Mutations in an antibody Fv directed at Ascoidea rubescens Pcc1

The starting design is an antibody Fv modelled against transcription factor Pcc1 from Ascoidea rubescens DSM 1968. Its heavy chain (HC) sits mainly on the target's strands, and its light chain (LC) lies along a helical surface. All structures and binding outcomes described here are computed predictions, and none has been measured experimentally.

Target sequence: MSFTSSLTLNIPFQLQNQASIALKTLSVDPILRPDDAKVSYLISYISNCHYLHIDLYAISDRVLRVLANNIIASLKTIVECFDEF

Starting design: VH: DVQLQESGPSLVKPSQTLSLTCSVTGDSIEHGHWSWIRKFPGNRLEYMGYVNSNGGTLYNPSLKSRISITRDTSKNQYYLDLNSVTTEDTATYYCANFNLDYWGQGTLVTVSA VL: DIVLTQSPATLSVTPGNSVSLSCRASQSVDVLLHWYQQKSHESPRLLIKYADVRMSGIPSRFSGSGSGTDFTLSINSVETEDFGMYFCQQGSTDIFTFGGGTKLEIK

Structure prediction before any mutation:
């Protein structure tokens, strides 16, 4: 299968555990239609900042946009939890 | 549904270059990160590095400039070259996807005069 | 580099009994600790991701726990198919590292 649309999100976090928890939280949900999209996650430490890198691949720009919006919505929820604690 | 298979010589002489091919089916190597791992006698595993969707690479510093990981997207294959090998490079070599949930069968490479 | 120390090196168990395998990291890997099984003449099989998430198809007798530096893989009621090597792996740094392994063998 060939994914013709792609996007990378680079999300900065102050603390390593914030990036790790975000990664785990996003990763435990299975891709609903794996023939249509693929997601991969990577953590790095660059210039005193912890990044969560999210690579998105999809069969179309429309599928990519839906996937990206879902991930961003989940990230907003996760980040709100960090502010509460 | 993703399958990986290593191929290449099983015997390499010291100072030569160890060259292996990973053939991938069920997924495109144009997407994501694609890894090489080796297992030494005595069950020690070492992550060697990866090649990513842009052809970029990340290598284990323990291998310094001896390692090269390349790809050919038209064949859906990626490659390991390890230069200037010694007997300490004798190991079973695996290719795997980045999440390490799909592994090849492994190929034993012996470095011996 | 993050060193993962697995203990014990060898664990002998009678089938039906329960066991725990330990993995200790030299510095925090938070929840980015994964467990693999490798049987003779096979490739590693991913059992547990992110310390405690069991992969699809892995029997419920396998479970993982821990965070930070101390991690445990538990196998309740070991079956004969479970004997082999078990490795932990950390994913918190650019270059992954593996533990030295625990051999699970029949007593």
């Amino acid at each position: 299968m060939s994914f013709t649309s792609s996007l990378t999100l680079n999300i900065p976090f102050q603390l390593q555990n914030q990036a790790s928890i975000a990664l785990k939280t996003l990763s435990v949900d299975p891709i609903l239609r794996p023939d249509d999209a693929k997601v991969s996650y990577l953590i790095s430490y660059i210039s005193n900042c912890h990044y969560l890198h999210i690579d998105l691949y999809a069969i179309s720009d429309r599928v990519l946009r839906v996937l990206a919006n879902n991930i961003i919505a989940s990230l907003k929820t996760i980040v709100e939890c960090f502010d509460e604690f | 549904d993703v399958q990986l298979q290593e191929s290449g010589p099983s015997l390499v002489k010291p100072s030569q270059t160890l060259s292996l091919t990973c053939s991938v089916t069920g997924d495109s190597i144009e997407h994501g990160h694609w890894s090489w791992i080796r297992k030494f006698p005595g069950n020690r595993l070492e992550y060697m590095g990866y090649v990513n969707s842009n052809g970029g690479t990340l290598y284990n510093p323990s291998l310094k400039s001896r390692i090269s990981i390349t790809r050919d997207t038209s064949k859906n294959q990626y490659y390991l070259d390890l230069n200037s090998v010694t007997t300490e490079d004798t190991a079973t070599y695996y290719c795997a996807n980045f999440n390490l949930d799909y592994w090849g069968q492994g190929t034993l490479v012996t470095v011996s005069a | 580099d993050i060193v993962l120390t697995q203990s014990p090196a060898t664990l002998s168990v009678t089938p039906g009994n329960s066991v725990s395998l330990s993995c200790r990291a030299s510095q925090s890997v938070d929840v980015l600790l994964h467990w693999y099984q490798q049987k003779s003449h096979e490739s590693p099989r991913l059992l547990i991701k992110y310390a405690d998430v069991r992969m699809s198809g892995i029997p419920s007798r396998f479970s993982g726990s821990g965070s930070g530096t101390d991690f445990t893989l538990s196998i309740n009621s070991v079956e004969t198919e479970d004997f082999g090597m078990y490795f932990c792996q950390q994913g918190s740094t650019d270059i992954f590292t593996f533990g030295g392994g625990t051999k699970l063998e029949i007593k």

Numbering is sequential along each chain and follows no antibody scheme. Binder residues carry the prefix HC or LC, and target residues have none.

In CDR-H1, HC D27 forms a salt bridge with K38, while HC H31 rests against F3, K38 and Y57 and makes a backbone hydrogen bond to K38. HC S53 and the backbone of HC G32 hydrogen-bond to Y57, and HC F98 lies against L42. On the helical side, LC D30, LC V31 and LC L32 together cover N17, S20, L23 and K24. LC Y50 hydrogen-bonds to K24 and S27, LC D52 pairs with the charge of K24, and LC V53 touches V28. Each variant is built on and compared with the baseline, the best design up to that point.

(1) The HC H33R variant is predicted to be beneficial. The CDR-H1 histidine only grazes L42 and D55, whereas arginine lies along L42, hydrogen-bonds to S40 and forms a salt bridge with D55. Its length and positive tip appear well matched to this strand surface. LC S28 also gains a backbone hydrogen bond to Q16, and the variant becomes the baseline.

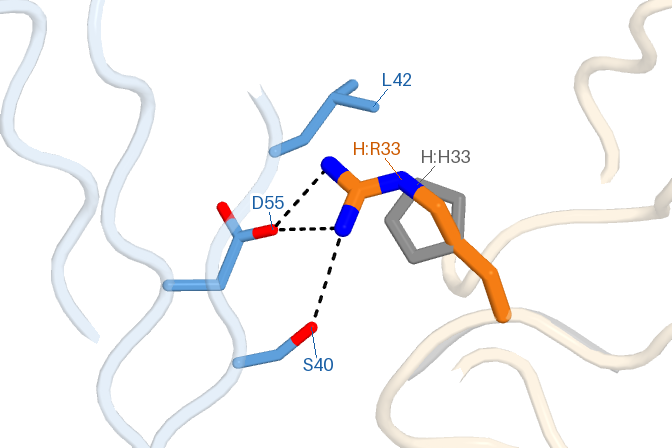
HC H33R is shown with the old side chain in gray, the new one in orange and target residues S40, L42 and D55 in blue. Each close-up shows one of several predicted models, with close polar atoms joined by dashes; the discussion ignores those that don't recur across predictions.

(2) It would seem that HC W34H + HC S53Y leaves predicted affinity much lower. In the baseline, HC W34 in CDR-H1 skims K38, and HC S53 in CDR-H2 touches and hydrogen-bonds to Y57. The variant cannot be placed reliably on the target and is dropped. Tyrosine may crowd Y57, or the tryptophan may support the loop, but the effects cannot be separated.

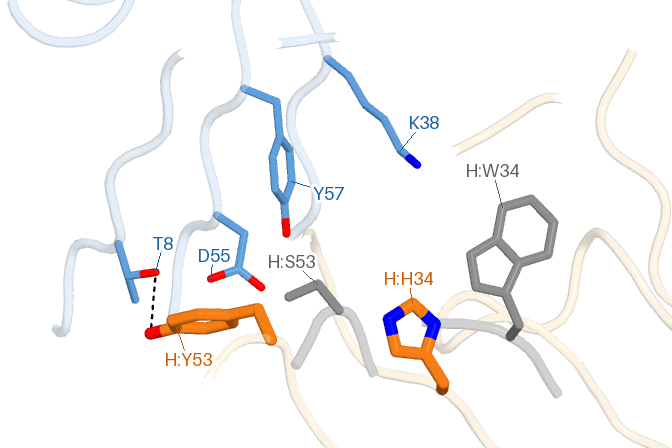
HC W34H + HC S53Y is shown with target residues T8, K38, D55 and Y57.

(3) The HC G32S + LC S28R + LC L32M mutations severely compromise predicted affinity. Beforehand, HC G32 bonds through its backbone to Y57, while in CDR-L1, LC S28 does likewise to Q16 and LC L32 meets S20 and L23. No dependable complex emerges afterwards, so the responsible mutation is unknown. The baseline stands.

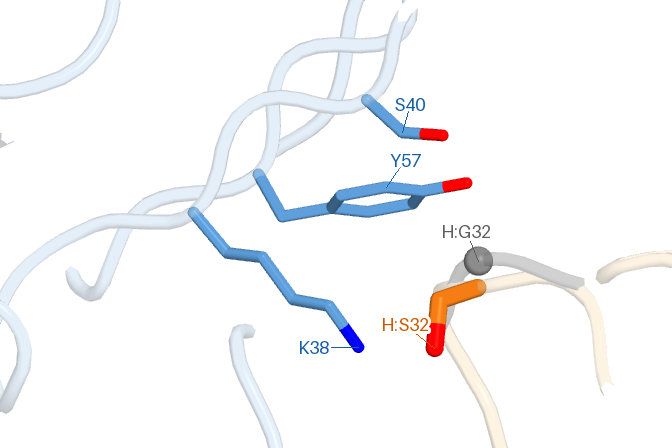
HC G32S is laid onto the earlier design's pose, beside target residues K38, S40 and Y57.

(4) Once HC G32A + HC R33F is introduced, the Fv is expected to bind far more loosely. Its position becomes uncertain, leaving no new contacts to inspect. Phenylalanine cannot reproduce arginine's bonds to S40 and D55, and alanine may disturb the backbone contact with Y57. Both variants that replace HC G32 fare badly, although neither isolates it. The baseline is kept.

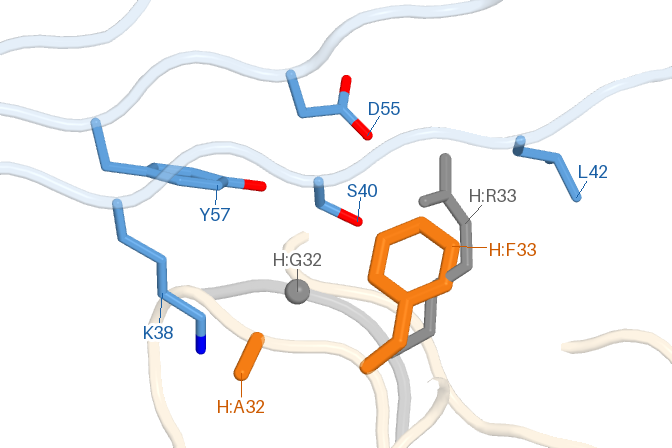
HC G32A + HC R33F is superimposed on the earlier design's pose, with target residues K38, S40, L42, D55 and Y57.

(5) Incorporating HC R33K is predicted to reduce affinity. Lysine keeps the salt bridge with D55 but loses the hydrogen bond to S40 and the packing against L42. A new hydrogen bond from LC S28 to Q16 does not compensate. Charge alone thus seems insufficient, and arginine, whose broad guanidinium group can engage several neighbours, is retained.

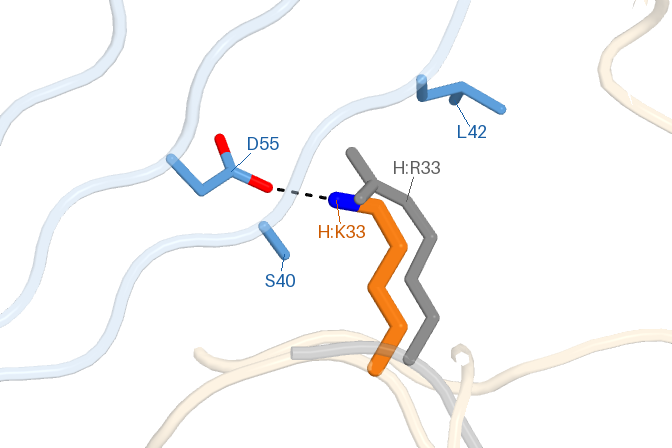
HC R33K is shown with target residues S40, L42 and D55.

(6) For LC D52N, the computed verdict is strongly detrimental. The CDR-L2 aspartate forms a salt bridge with K24, and with asparagine in its place no credible binding arrangement is found. The side chains are similar in size, which points to the negative charge as the important feature. The aspartate stays.

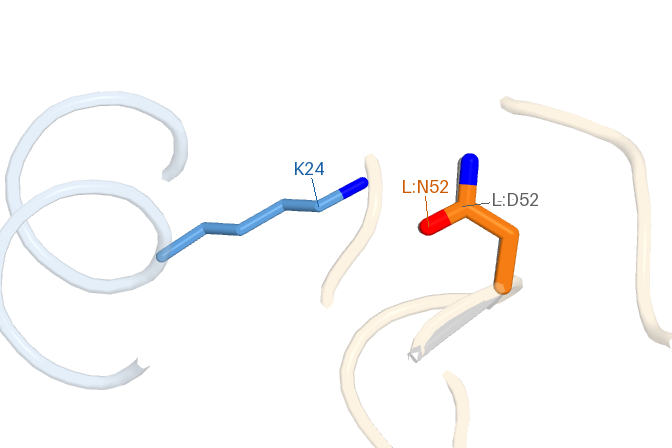
LC D52N is laid onto the earlier design's pose, next to target residue K24.

(7) LC S28H appears to leave modelled affinity lower. The backbone hydrogen bond to Q16 disappears, and histidine makes only glancing contact with that residue. The bulkier ring may shift this part of CDR-L1 out of bonding position. The baseline keeps serine.

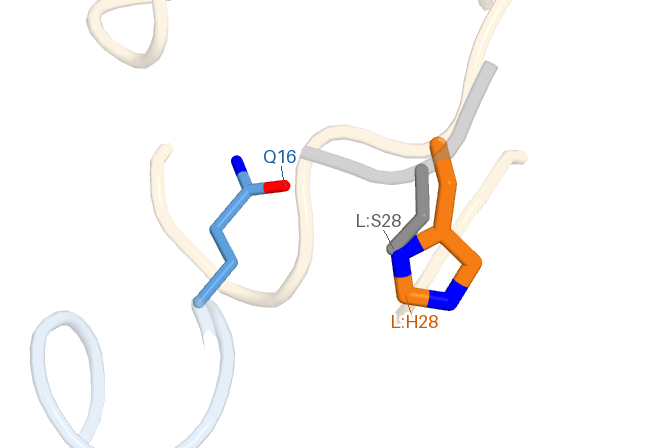
LC S28H is shown with target residue Q16.

(8) The HC H31Y mutation boosts predicted affinity. Like the baseline histidine, tyrosine rests against F3, K38 and Y57, hydrogen-bonds to the F3 backbone and makes a backbone hydrogen bond to K38. LC S28 adds a hydrogen bond to Q16, but it also did so in variant 5. The contacts therefore do not clearly explain the gain, though a larger ring may fit better against the aromatic F3 and Y57. This variant becomes the baseline.

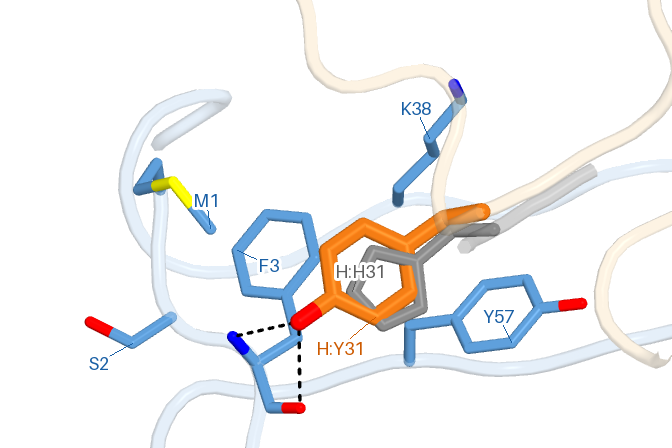
HC H31Y is shown with target residues M1, S2, F3, K38 and Y57.

(9) With HC I29V + LC V31E + LC S92I in place, the Fv is predicted to bind more tightly. LC V31 touches S20, I21 and K24, whereas glutamate keeps only the K24 contact and adds a salt bridge to it. In CDR-L3, LC S92 brushes Q16 and I43, and the larger isoleucine settles against Q16. HC position 29, in CDR-H1, has no lasting target contact in either form. Elsewhere, LC D30 gains hydrogen bonds to Q16 and S20, HC Y31 loses its packing against K38, and LC S28 loses its added bond to Q16. The new charge pair is a plausible contributor, but no mutation is tested alone. All three enter the baseline.

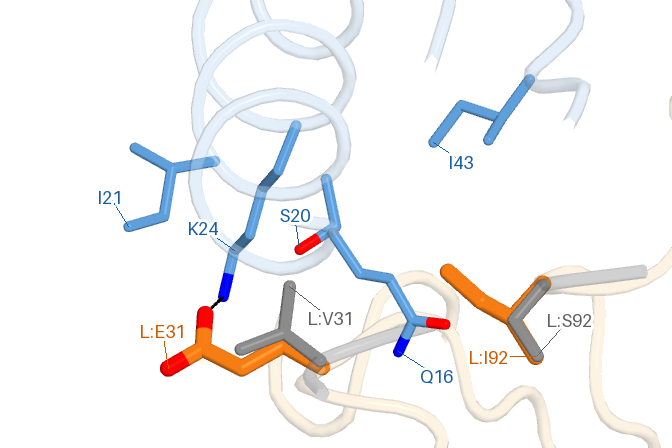
LC V31E + LC S92I is shown with target residues Q16, S20, I21, K24 and I43.

(10) Incorporating LC I92L is not expected to alter affinity appreciably. Leucine meets Q16 as its isomer does, suggesting that the branching of the side chain matters little. HC S53 loses its packing against Y57 at no evident cost. The baseline is unchanged.

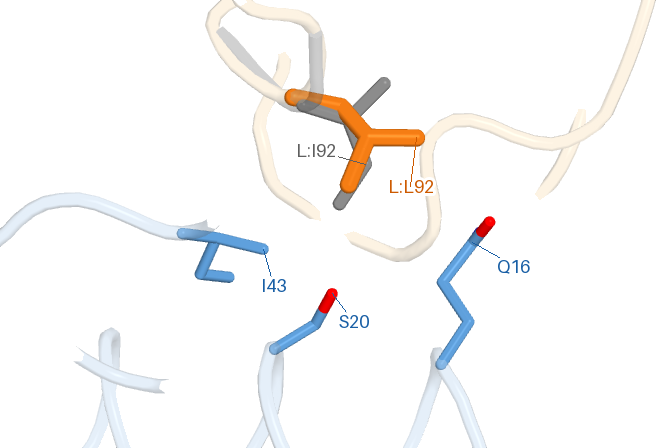
LC I92L is shown with target residues Q16, S20 and I43.

(11) The LC I92V variant is computed to be essentially inconsequential. Valine is a carbon smaller but still reaches Q16, so the site seems to accept various branched aliphatic residues. Isoleucine remains in the baseline.

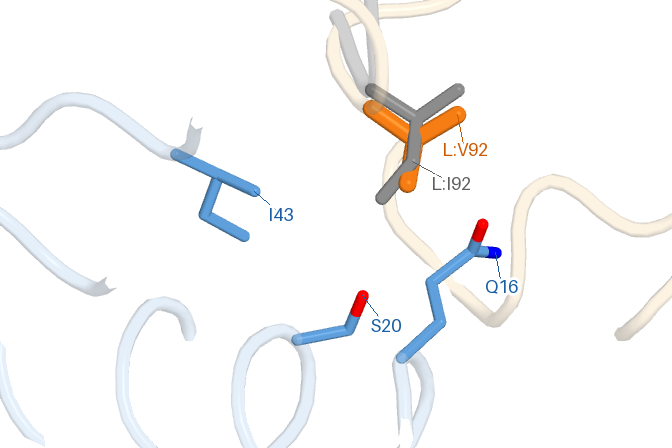
LC I92V is shown with target residues Q16, S20 and I43.

(12) It would seem that HC Y31S leaves predicted affinity far lower. Tyrosine lies against F3 and Y57 and bonds to the F3 backbone, while the serine variant yields no trustworthy complex. Serine offers a hydroxyl too, but is probably too short to reach that backbone or replace the ring's surface. It is not carried forward.

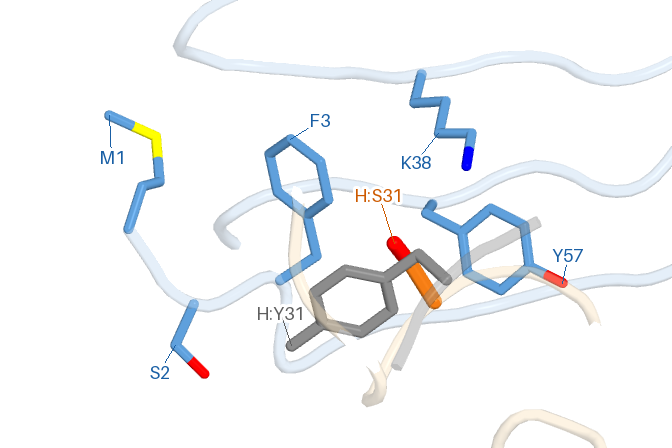
HC Y31S is shown with target residues M1, S2, F3, K38 and Y57.

(13) The HC R33K + HC F98H + LC I92Q mutations sharply compromise computed affinity. They alter the arginine at S40, L42 and D55, the CDR-H3 ring on L42 and the isoleucine at Q16, and the resulting interface is unresolved. Lysine is already unfavorable alone, and the more polar histidine may suit L42 poorly, but each mutation's share is unknown. The baseline holds.

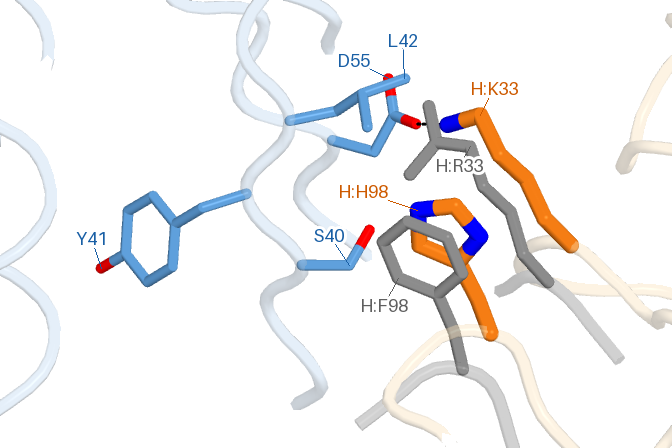
HC R33K + HC F98H is shown with target residues S40, Y41, L42 and D55.

(14) Once HC Y31M is made, the Fv is expected to bind more loosely. Methionine preserves packing against F3 and Y57 but loses the hydrogen bonds to F3 and K38, while LC D94 picks up contact with S44. The retained packing may explain why the penalty is milder than with serine. Tyrosine stays.

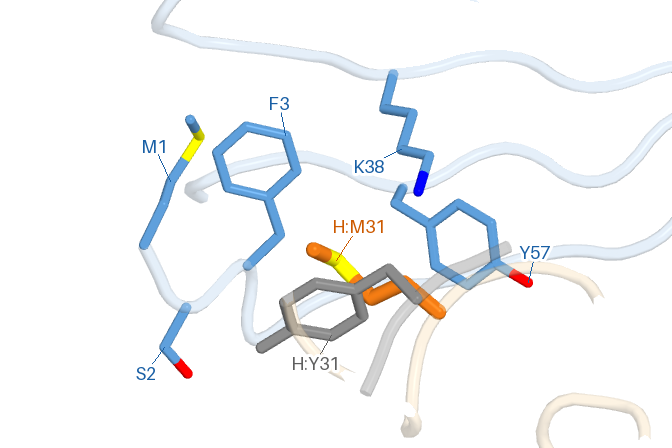
HC Y31M is shown with target residues M1, S2, F3, K38 and Y57.

(15) Incorporating HC L58V + LC D94E is predicted to boost affinity. In CDR-L3, aspartate has only marginal contact with I43 and S44, whereas glutamate rests against L42. No salt bridge appears, so any benefit there probably reflects added reach. HC position 58, in CDR-H2, makes no sustained contact before or after, though an indirect effect remains possible. Both mutations are kept.

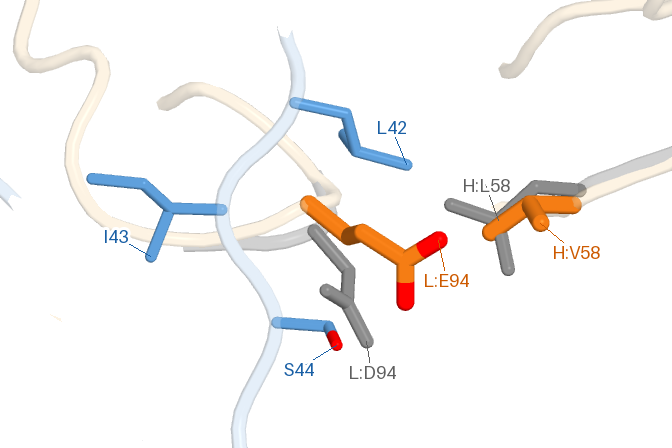
HC L58V + LC D94E is shown with target residues L42, I43 and S44.

Variant 15 is the best design overall, with a confidently modelled interface and much better predicted binding than the start. It carries HC I29V + HC H31Y + HC H33R + HC L58V + LC V31E + LC S92I + LC D94E.

Final design: VH: DVQLQESGPSLVKPSQTLSLTCSVTGDSVEYGRWSWIRKFPGNRLEYMGYVNSNGGTVYNPSLKSRISITRDTSKNQYYLDLNSVTTEDTATYYCANFNLDYWGQGTLVTVSA VL: DIVLTQSPATLSVTPGNSVSLSCRASQSVDELLHWYQQKSHESPRLLIKYADVRMSGIPSRFSGSGSGTDFTLSINSVETEDFGMYFCQQGITEIFTFGGGTKLEIK

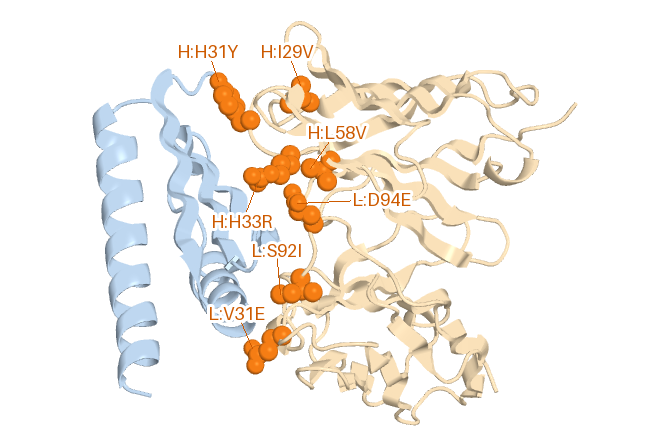
The final complex is shown with the target in pale blue, the binder in pale orange and the side chains that differ from the start as orange spheres.

On the target's strands, the predictions favor arginine at HC 33 to engage S40, L42 and D55, and a hydrogen-bonding aromatic residue at HC 31 against F3 and Y57, with tyrosine the best of those tried. On the helical side, they favor negative charge facing K24, clearly at LC 52 and possibly at LC 31. Near Q16, a small serine suits LC 28, while isoleucine, leucine and valine serve about equally at LC 92. The favored design also places HC D27 at K38, and HC F98 and LC E94 at L42, although their separate contributions are untested. The predictions disfavor lysine at HC 33, serine or methionine at HC 31, histidine at LC 28 and loss of the charge at LC 52. Evidence from combined mutations alone also suggests caution in replacing HC G32, HC W34, HC S53 or LC L32.